# Editing a minibinder against peptide deformylase

The target was peptide deformylase from Candidatus Hydrogenedentes: MALLKIVVYPNPPLMDVAAPVTDFSERLQQLADDMLETMYHNEGVGLAAPQVGKSIRLIVYCDYVSDPVCLVNPEILERHGCEYSEEGCLSLPSLYATVPRAKSILVRAQDLDGSPFEFEAEDYIARIIQHECDHLEGKVFPDRLDLISKSSVLKEWEELVRSGKTTTKPITD

The starting minibinder was: SSRSARRQFREVVALLREAEREGESPEQLEEIQRAIDEDPELAAAYDEVVEKNGPPRTVEEYRDAMRQIPPRLFREF

Structure prediction before any mutation:
Amino acid sequence: MALLKIVVYPNPPLMDVAAPVTDFSERLQQLADDMLETMYHNEGVGLAAPQVGKSIRLIVYCDYVSDPVCLVNPEILERHGCEYSEEGCLSLPSLYATVPRAKSILVRAQDLDGSPFEFEAEDYIARIIQHECDHLEGKVFPDRLDLISKSSVLKEWEELVRSGKTTTKPITD
Amino acid sequence: SSRSARRQFREVVALLREAEREGESPEQLEEIQRAIDEDPELAAAYDEVVEKNGPPRTVEEYRDAMRQIPPRLFREF
Repeated sequence: MALLKIVVYPNPPLMDVAAPVTDFSERLQQLADDMLETMYHNEGVGLAAPQVGKSIRLIVYCDYVSDPVCLVNPEILERHGCEYSEEGCLSLPSLYATVPRAKSILVRAQDLDGSPFEFEAEDYIARIIQHECDHLEGKVFPDRLDLISKSSVLKEWEELVRSGKTTTKPITD
Repeated sequence: SSRSARRQFREVVALLREAEREGESPEQLEEIQRAIDEDPELAAAYDEVVEKNGPPRTVEEYRDAMRQIPPRLFREF
């Protein structure tokens, strides 16, 4: 397993709509494994393939209670409720905001073999999946805020860039 | 603040990785505990784990304790 470089907002392909996965080969499995290792190394609970420079529809997540999950070609079929909670993102280091997400979701996806499945997610897991699926649409969490809050958060981001606080930390920590 | 606690959480993880590489010592365990105690939010979350499991005595037990802290508190999406 290898550590992958995390793409920092707004660098490509983070701002692009990701392509569907059509090749369920050993290369896909290797990428998913590398993404999980990269996520763990960076103390994350989720990671999308665009965040590691691969413009394809693959996400991984782990809440550190259950086994890690890989979703290929995920779709959110239903969204119910609304909850605000704080989010950060490995692609926007040091930036945080309170973000509205659906409280529960119905998800359709494929496993790494291409076999389809559906499941419901709630609360924290639902929030993680919605966050990562946004990356597949070229969206980042500031895009979920009202215009005034988004403008304020992006101004904060500009200050972080100017002050050099937007690099990911190397593994040697 | 939650930002300060997240930074301190990452610092504790870094100390644990160093201790795992070098072999644990009483001095490293003390340093790990001090790093946990430096941030009140982190210390409070840690104390809840200690209440359930008892105080850790080894680097491995500290690592297990940090992994039991609810991930929403200090981890990134």

All structures and binding effects here were computed, and experiments might show something different.

## Step 1: phenylalanine 9 to tyrosine, alanine 14 to tyrosine, phenylalanine 77 to histidine

Binder Phe9 and Ala14 sat in helix 1 and Phe77 ended the chain. The starting design could not be placed reliably on the target, so their contacts were unknown. The variant was predicted to bind worse. Its placement was uncertain too, leaving no structural explanation, and the starting design remained the template.

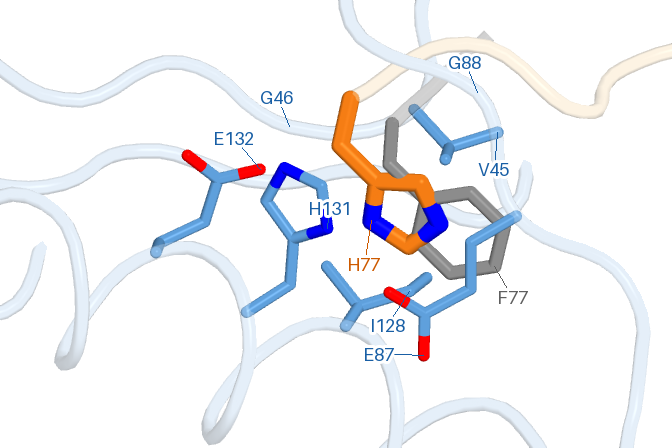
Phenylalanine 77 to histidine near target Val45, Ile128 and His131, with the old side chain gray, the new one orange and target residues blue. Dashes in these pictures mark polar contacts in a single prediction; the text follows the consensus of the predictions, so the two can differ.

## Step 2: alanine 14 to valine, arginine 17 to phenylalanine

Both edits fell in helix 1, where the old residues had no defined partners. Predicted affinity was much higher, and this design became the template. The binder now settled onto the target, although its Val14 made no consistent contact and its Phe17 only grazed target Val65. So little contact did not explain so large a gain.

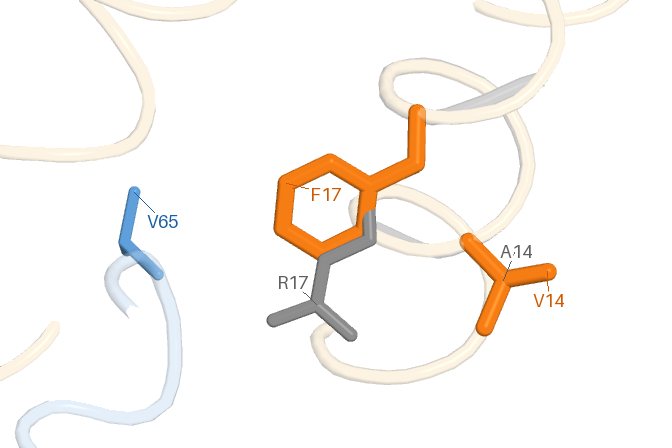
Arginine 17 to phenylalanine and alanine 14 to valine with target Val65, the old binder superimposed on the new pose.

## Step 3: methionine 66 to tyrosine, arginine 67 to alanine, phenylalanine 74 to histidine

In binder helix 4, Met66 brushed target Val65 and Arg67 rested against it. Phe74, in the binder's tail loop, lay on target Val45 and Tyr64, its backbone hydrogen-bonded to Tyr124. The edits were predicted to weaken binding greatly and were dropped. No reliable binding mode remained, perhaps because alanine and histidine offered less nonpolar surface.

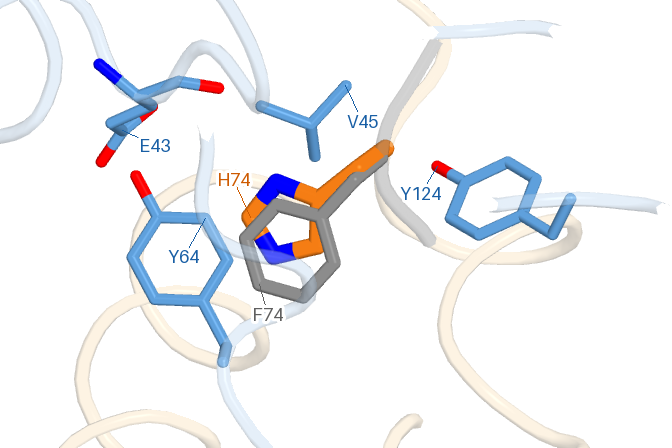
Phenylalanine 74 to histidine beside target Val45, Tyr64 and Tyr124.

## Step 4: arginine 3 to leucine, methionine 66 to glycine

Binder Arg3, in helix 1, sat near another positive charge, target Lys169, while binder Met66 skimmed target Val65. This was a far poorer predicted binder, so the template stayed. The complex became uncertain. Leucine should have relieved the repulsion, but flexible glycine may have destabilized helix 4.

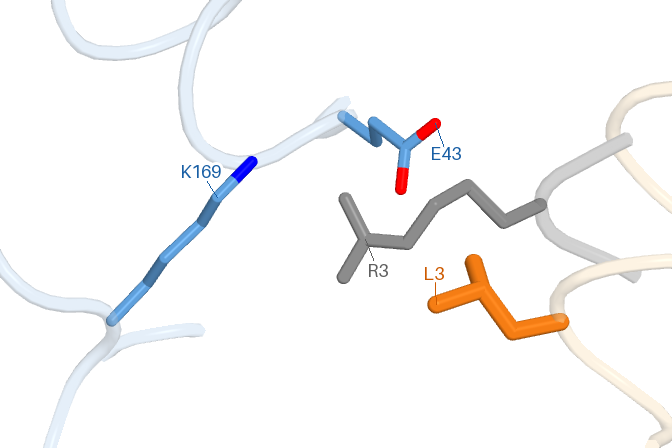
Arginine 3 to leucine with target Glu43 and Lys169, the variant superimposed on the template's pose.

## Step 5: phenylalanine 9 to lysine, valine 13 to alanine, proline 71 to alanine

Binder Phe9 covered target Tyr64 and Val65, and binder Val13 also met Val65. In helix 4, Pro71 leaned on target Tyr124. The set was expected to hurt binding badly and was discarded. The variant had no dependable placement, plausibly because a charged lysine and a short alanine made poor covers for that hydrophobic patch.

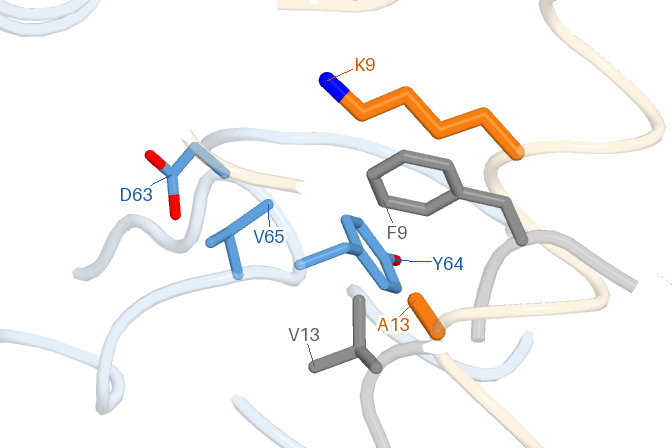
Phenylalanine 9 to lysine and valine 13 to alanine near target Tyr64 and Val65.

## Step 6: valine 13 to isoleucine, methionine 66 to isoleucine, phenylalanine 74 to aspartate

Binder Val13 and, more faintly, Met66 touched target Val65, while binder Phe74 covered target Val45 and Tyr64. Predicted affinity was far lower, and the template was kept. No new contacts could be trusted. Aspartate was the likeliest cause, since burying a carboxylate against nonpolar groups is costly, but it was not tested alone.

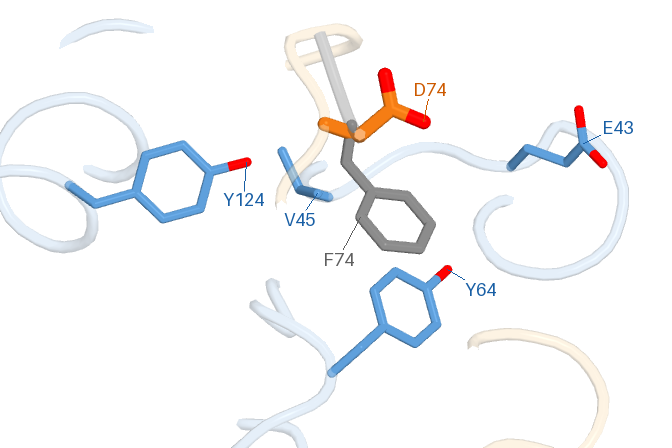
Phenylalanine 74 to aspartate beside target Glu43, Val45 and Tyr64.

## Step 7: phenylalanine 74 to valine, glutamate 76 to methionine

In the binder's tail, Phe74 sat on target Val45 and Tyr64. Binder Glu76 contacted target Leu90 and Tyr96, hydrogen-bonding to Tyr96 and the backbones of Val45 and Cys89. The pair was predicted to bind much worse and was set aside. The binder lost its defined position, possibly because valine covered less surface and methionine could not replace glutamate's polar contacts.

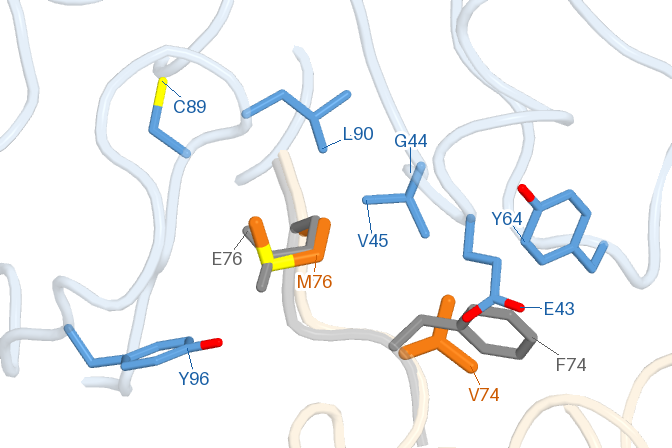
Glutamate 76 to methionine and phenylalanine 74 to valine among target Val45, Tyr64, Leu90 and Tyr96.

## Step 8: phenylalanine 9 to histidine, phenylalanine 74 to tryptophan

Both binder phenylalanines touched target Tyr64, with Phe9 also reaching target Val65 and Phe74 target Val45. These edits were predicted to weaken binding sharply, leaving the template unchanged. No clear complex emerged. Tryptophan preserved a large aromatic face, so the more polar histidine at position 9 seemed the likelier problem.

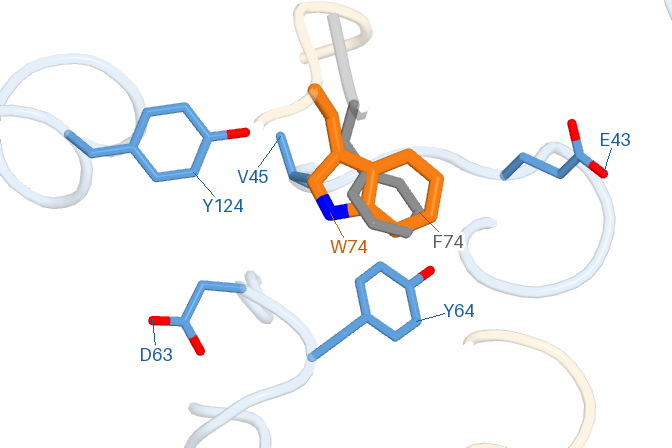
Phenylalanine 74 to tryptophan near target Val45, Tyr64 and Tyr124.

## Step 9: proline 70 to threonine, arginine 75 to threonine, glutamate 76 to asparagine

Binder Pro70, in helix 4, rested on target Tyr124. In the tail, Arg75 formed a salt bridge with target Glu86 and touched Tyr96, while binder Glu76 engaged target Val45, Cys89, Leu90 and Tyr96. The edits were predicted to strengthen binding, and all entered the template.

Binder Thr70 still met target Tyr124 and now also contacted Asp63, hydrogen-bonding to its backbone. The shorter tail residues lost target Glu86, Cys89 and Tyr96 but kept Leu90 and the backbone pairing with Gly88 and Val45. Elsewhere, binder Arg63 bonded to the target's Val65 backbone, and binder Arg67 gained a salt bridge to target Asp63 and a hydrogen bond to Ser66. Binder Arg10 lost its salt bridge with target Glu43. Better anchoring of helix 4 may have outweighed the losses.

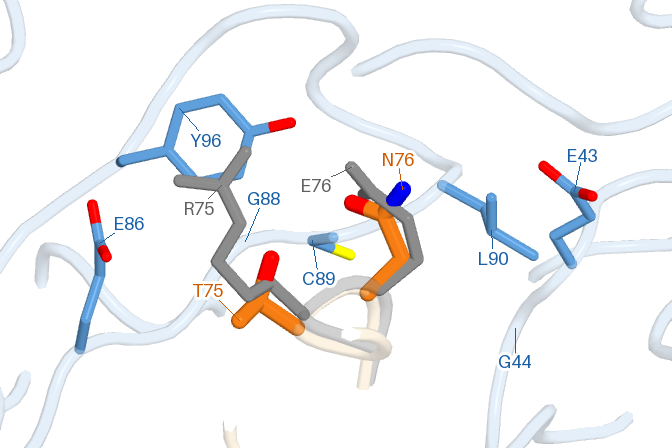
Glutamate 76 to asparagine and arginine 75 to threonine near target Glu86, Gly88, Leu90 and Tyr96.

## Step 10: arginine 67 to histidine, proline 71 to isoleucine, phenylalanine 77 to tyrosine

Binder Arg67 engaged target Asp63, Val65 and Ser66, and binder Pro71 met target Tyr124. The terminal Phe77 nestled among target Val45, Glu87, Tyr124, Arg127, Ile128 and His131. The result was a much poorer predicted binder and was not kept. Binder His67 retained only target Val65, while Ile71 and Tyr77 kept their predecessors' partners. The lost polar contacts, or a hydroxyl forced into an enclosed pocket, could have been responsible.

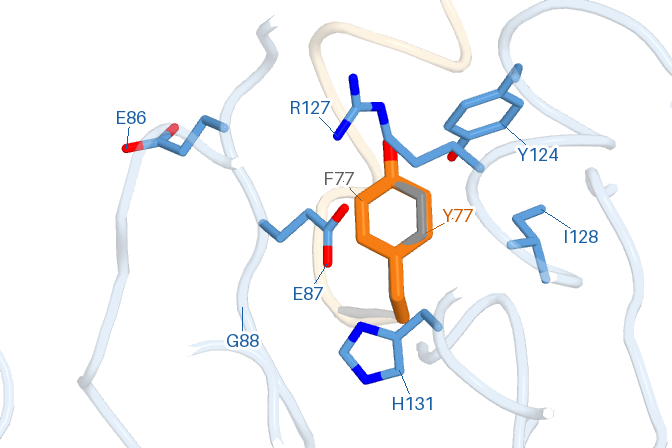
Phenylalanine 77 to tyrosine among target Glu87, Tyr124, Arg127, Ile128 and His131.

## Step 11: arginine 63 to lysine, threonine 70 to alanine, proline 71 to serine

Along binder helix 4, Arg63 and Thr70 bonded to the target backbone at Val65 and Asp63 respectively, and Pro71 touched target Tyr124. Predicted affinity was about the same, so the template stood. Binder Lys63 lay against target Val65, while Ser71 contacted target Tyr124 and the Ala70 backbone hydrogen-bonded to it. These contacts may have offset losing the earlier bonds and binder Arg67's salt bridge to target Asp63.

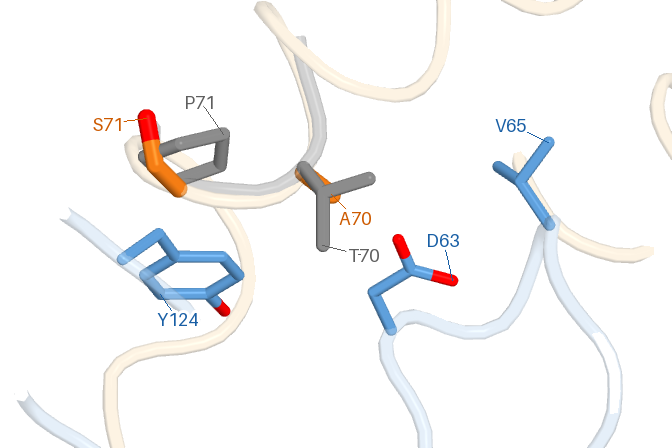
Threonine 70 to alanine and proline 71 to serine beside target Asp63 and Tyr124.

## Step 12: phenylalanine 17 to histidine, arginine 63 to leucine, phenylalanine 74 to tryptophan

Binder Phe17 grazed target Val65, binder Arg63 bonded to that residue's backbone, and binder Phe74 covered target Val45 and Tyr64. This variant was predicted to bind better and became the template.

Its His17 now supplied a hydrogen bond to the target's Val65 backbone, and its Leu63 gave that valine a nonpolar neighbor. Binder Trp74 kept the old contacts and extended to target Glu43, though binder Arg67 lost its salt bridge. The broader ring and the new arrangement around Val65 may both have contributed. Tryptophan's acceptance here also pointed toward histidine 9 as the trouble in step 8, although the templates differed.

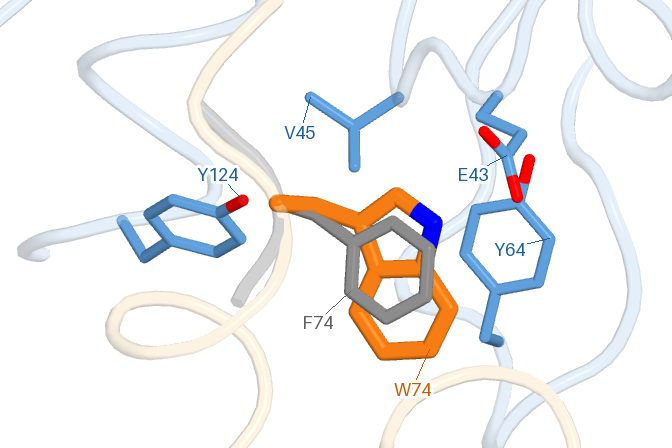
Phenylalanine 74 to tryptophan with target Glu43, Val45, Tyr64 and Tyr124.

## Step 13: arginine 67 to glutamine, proline 71 to methionine

Binder Arg67 lay along target Val65 and hydrogen-bonded to Ser66, while binder Pro71 abutted target Tyr124. The edits were expected to hurt binding and were left out. Gln67 traded the bond to target Ser66 for one to Asp63, and both positions kept their packing partners. The trade may have been unfavorable, or flexible methionine a poor substitute for rigid proline.

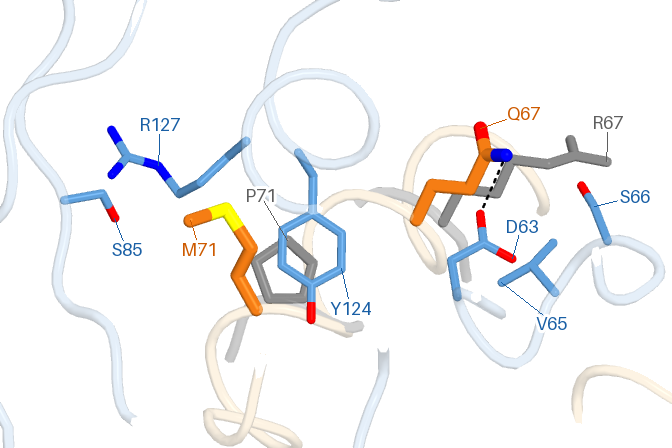
Arginine 67 to glutamine and proline 71 to methionine near target Asp63, Val65, Ser66 and Tyr124.

## Step 14: arginine 3 to histidine, arginine 10 to lysine, leucine 63 to valine

In binder helix 1, Arg3 just reached target Glu43 and Arg10 leaned on target Tyr64. Binder Leu63 contacted target Val65. Predicted binding was essentially unchanged, and so the template was retained. His3 hydrogen-bonded to target Glu43, Lys10 stayed on target Tyr64, and the shorter Val63 scarcely reached its partner. A small gain and a small loss may have canceled.

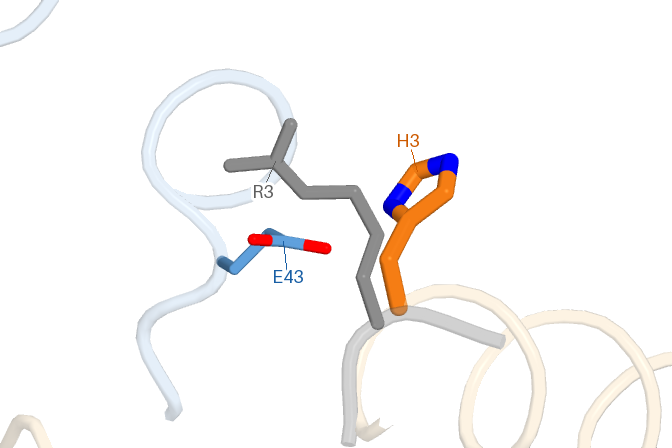
Arginine 3 to histidine beside target Glu43.

## Step 15: arginine 10 to phenylalanine, methionine 66 to tryptophan, threonine 70 to glutamate

Binder Arg10 touched target Tyr64, Met66 brushed target Val65, and Thr70 sat against target Asp63 and Tyr124. Predicted affinity was far lower, and none of the edits was retained. The variant could not be positioned with confidence. Glutamate may have been repelled by target Asp63, and the bulky new rings may have added crowding.

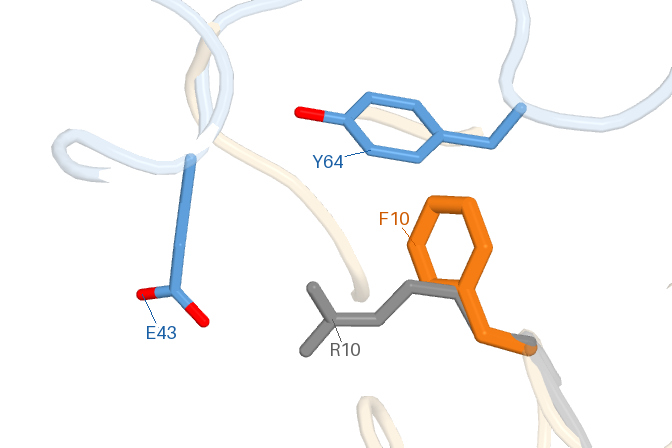
Arginine 10 to phenylalanine with target Glu43 and Tyr64, the variant superimposed on the template's pose.

## Step 16: arginine 6 to tyrosine, arginine 10 to tyrosine, histidine 17 to methionine

On binder helix 1, Arg6 formed a salt bridge with target Glu43, Arg10 met target Tyr64, and His17 bonded to the target's Val65 backbone. The set was predicted to weaken binding greatly and was rejected.

Binder Tyr6 touched target Glu43 without pairing charges, Tyr10 found no stable partner, and Met17 only skimmed target Val65. Binder Arg67 also lost its bond to target Ser66, although the binder's Phe77 backbone gained one to target His131. Stripping helix 1 of its polar links probably contributed to the decline.

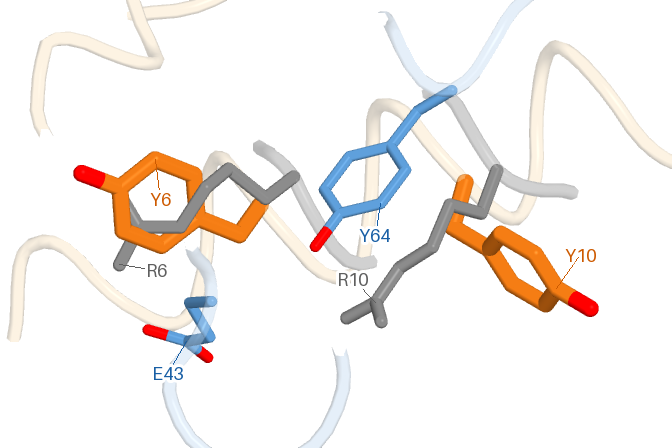
Arginine 6 to tyrosine and arginine 10 to tyrosine near target Glu43 and Tyr64.

## Step 17: arginine 67 to histidine, tryptophan 74 to lysine, threonine 75 to tryptophan

Binder Arg67 engaged target Val65 and Ser66. In the tail, Trp74 covered target Glu43, Val45 and Tyr64, and Thr75 paired backbones with target Gly88. This was a poorer predicted binder, so the template stayed.

The tail rearranged: Lys74 turned to target Tyr96 and a salt bridge with Glu86, while binder Trp75 took over target Val45 and Tyr64 and gave up the Gly88 bond. Binder His67 bonded to target Asp63 and Ser66, binder Val13 gained target Tyr64, and binder Leu63 left target Val65. Keeping a ring on the patch apparently did not make up for disturbed backbone pairing.

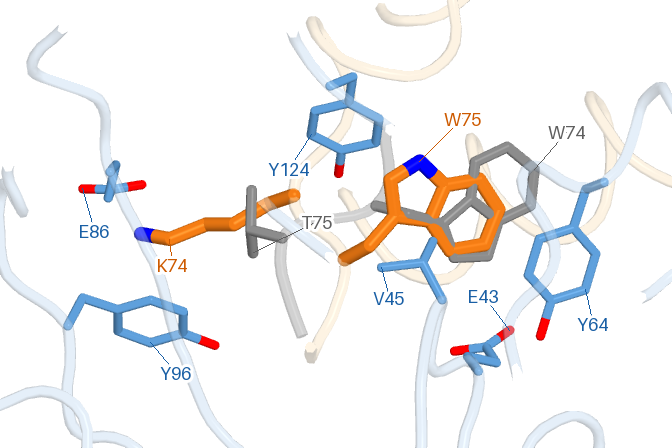
Tryptophan 74 to lysine and threonine 75 to tryptophan among target Val45, Tyr64, Glu86 and Tyr96.

## Step 18: methionine 66 to tryptophan, arginine 67 to histidine, asparagine 76 to tyrosine

Binder Met66 lightly touched target Val65, and binder Arg67 held target Val65 and Ser66. In the tail, Asn76 paired backbones with target Val45 and contacted Leu90. The variant was predicted to bind worse and was dropped.

Binder Tyr76 added contacts with target Gly88, Cys89 and Tyr96 and a bond to the Ser94 backbone. Binder Trp66 pressed on target Val65 as Leu63 lost that contact, and binder His67 bonded to target Asp63 instead of Ser66. The contacts gave no clear explanation, though every variant that replaced Arg67, always alongside other edits, had lower predicted affinity.

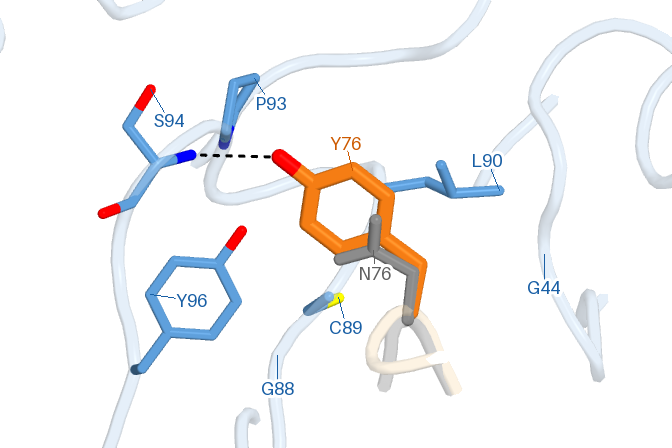
Asparagine 76 to tyrosine near target Cys89, Leu90, Ser94 and Tyr96.

## The final design and what the predictions favored

The best design combined the edits of steps 2, 9 and 12 and was predicted to bind far better than the start, with a confidently modeled interface: SSRSARRQFREVVVLLHEAEREGESPEQLEEIQRAIDEDPELAAAYDEVVEKNGPPRTVEEYLDAMRQITPRLWTNF

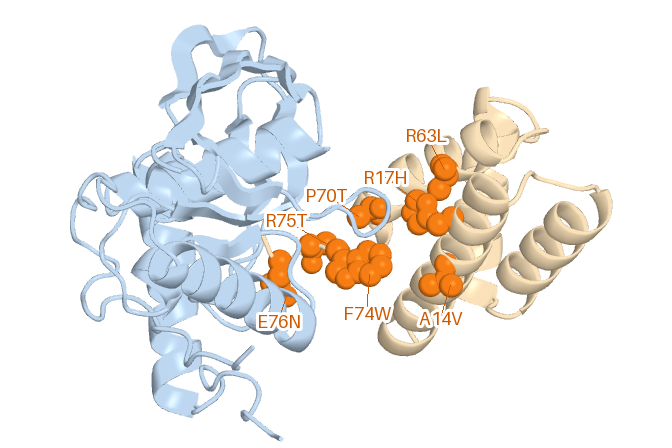
The whole final complex, with the target pale blue, the binder pale orange and side chains that differ from the start as orange spheres.

The predictions favored a binder tail whose residues 75 to 77 paired backbones with target Gly88 and Val45. Small polar side chains sufficed at binder positions 75 and 76, flanked by a large aromatic at 74 over target Val45 and Tyr64, and phenylalanine at 77 in the pocket by target Ile128 and His131.

Around target Tyr64 and Val65, they favored nonpolar cover from binder Phe9, Val13 and Leu63, with a long arginine or lysine at 10. Polar links bordered this patch: binder Arg6 to target Glu43, binder Arg67 to target Ser66, and binder His17 and Thr70 to the target backbone. Compact residues at binder positions 70 and 71 suited target Tyr124.

The predictions disfavored sets containing lysine or histidine at binder position 9, a small or charged residue at 74, glycine or a bulky ring at 66, glutamate at 70, or a replacement for Arg67 or Phe77. Because the edits always came in groups, each of these single-position preferences remained an inference.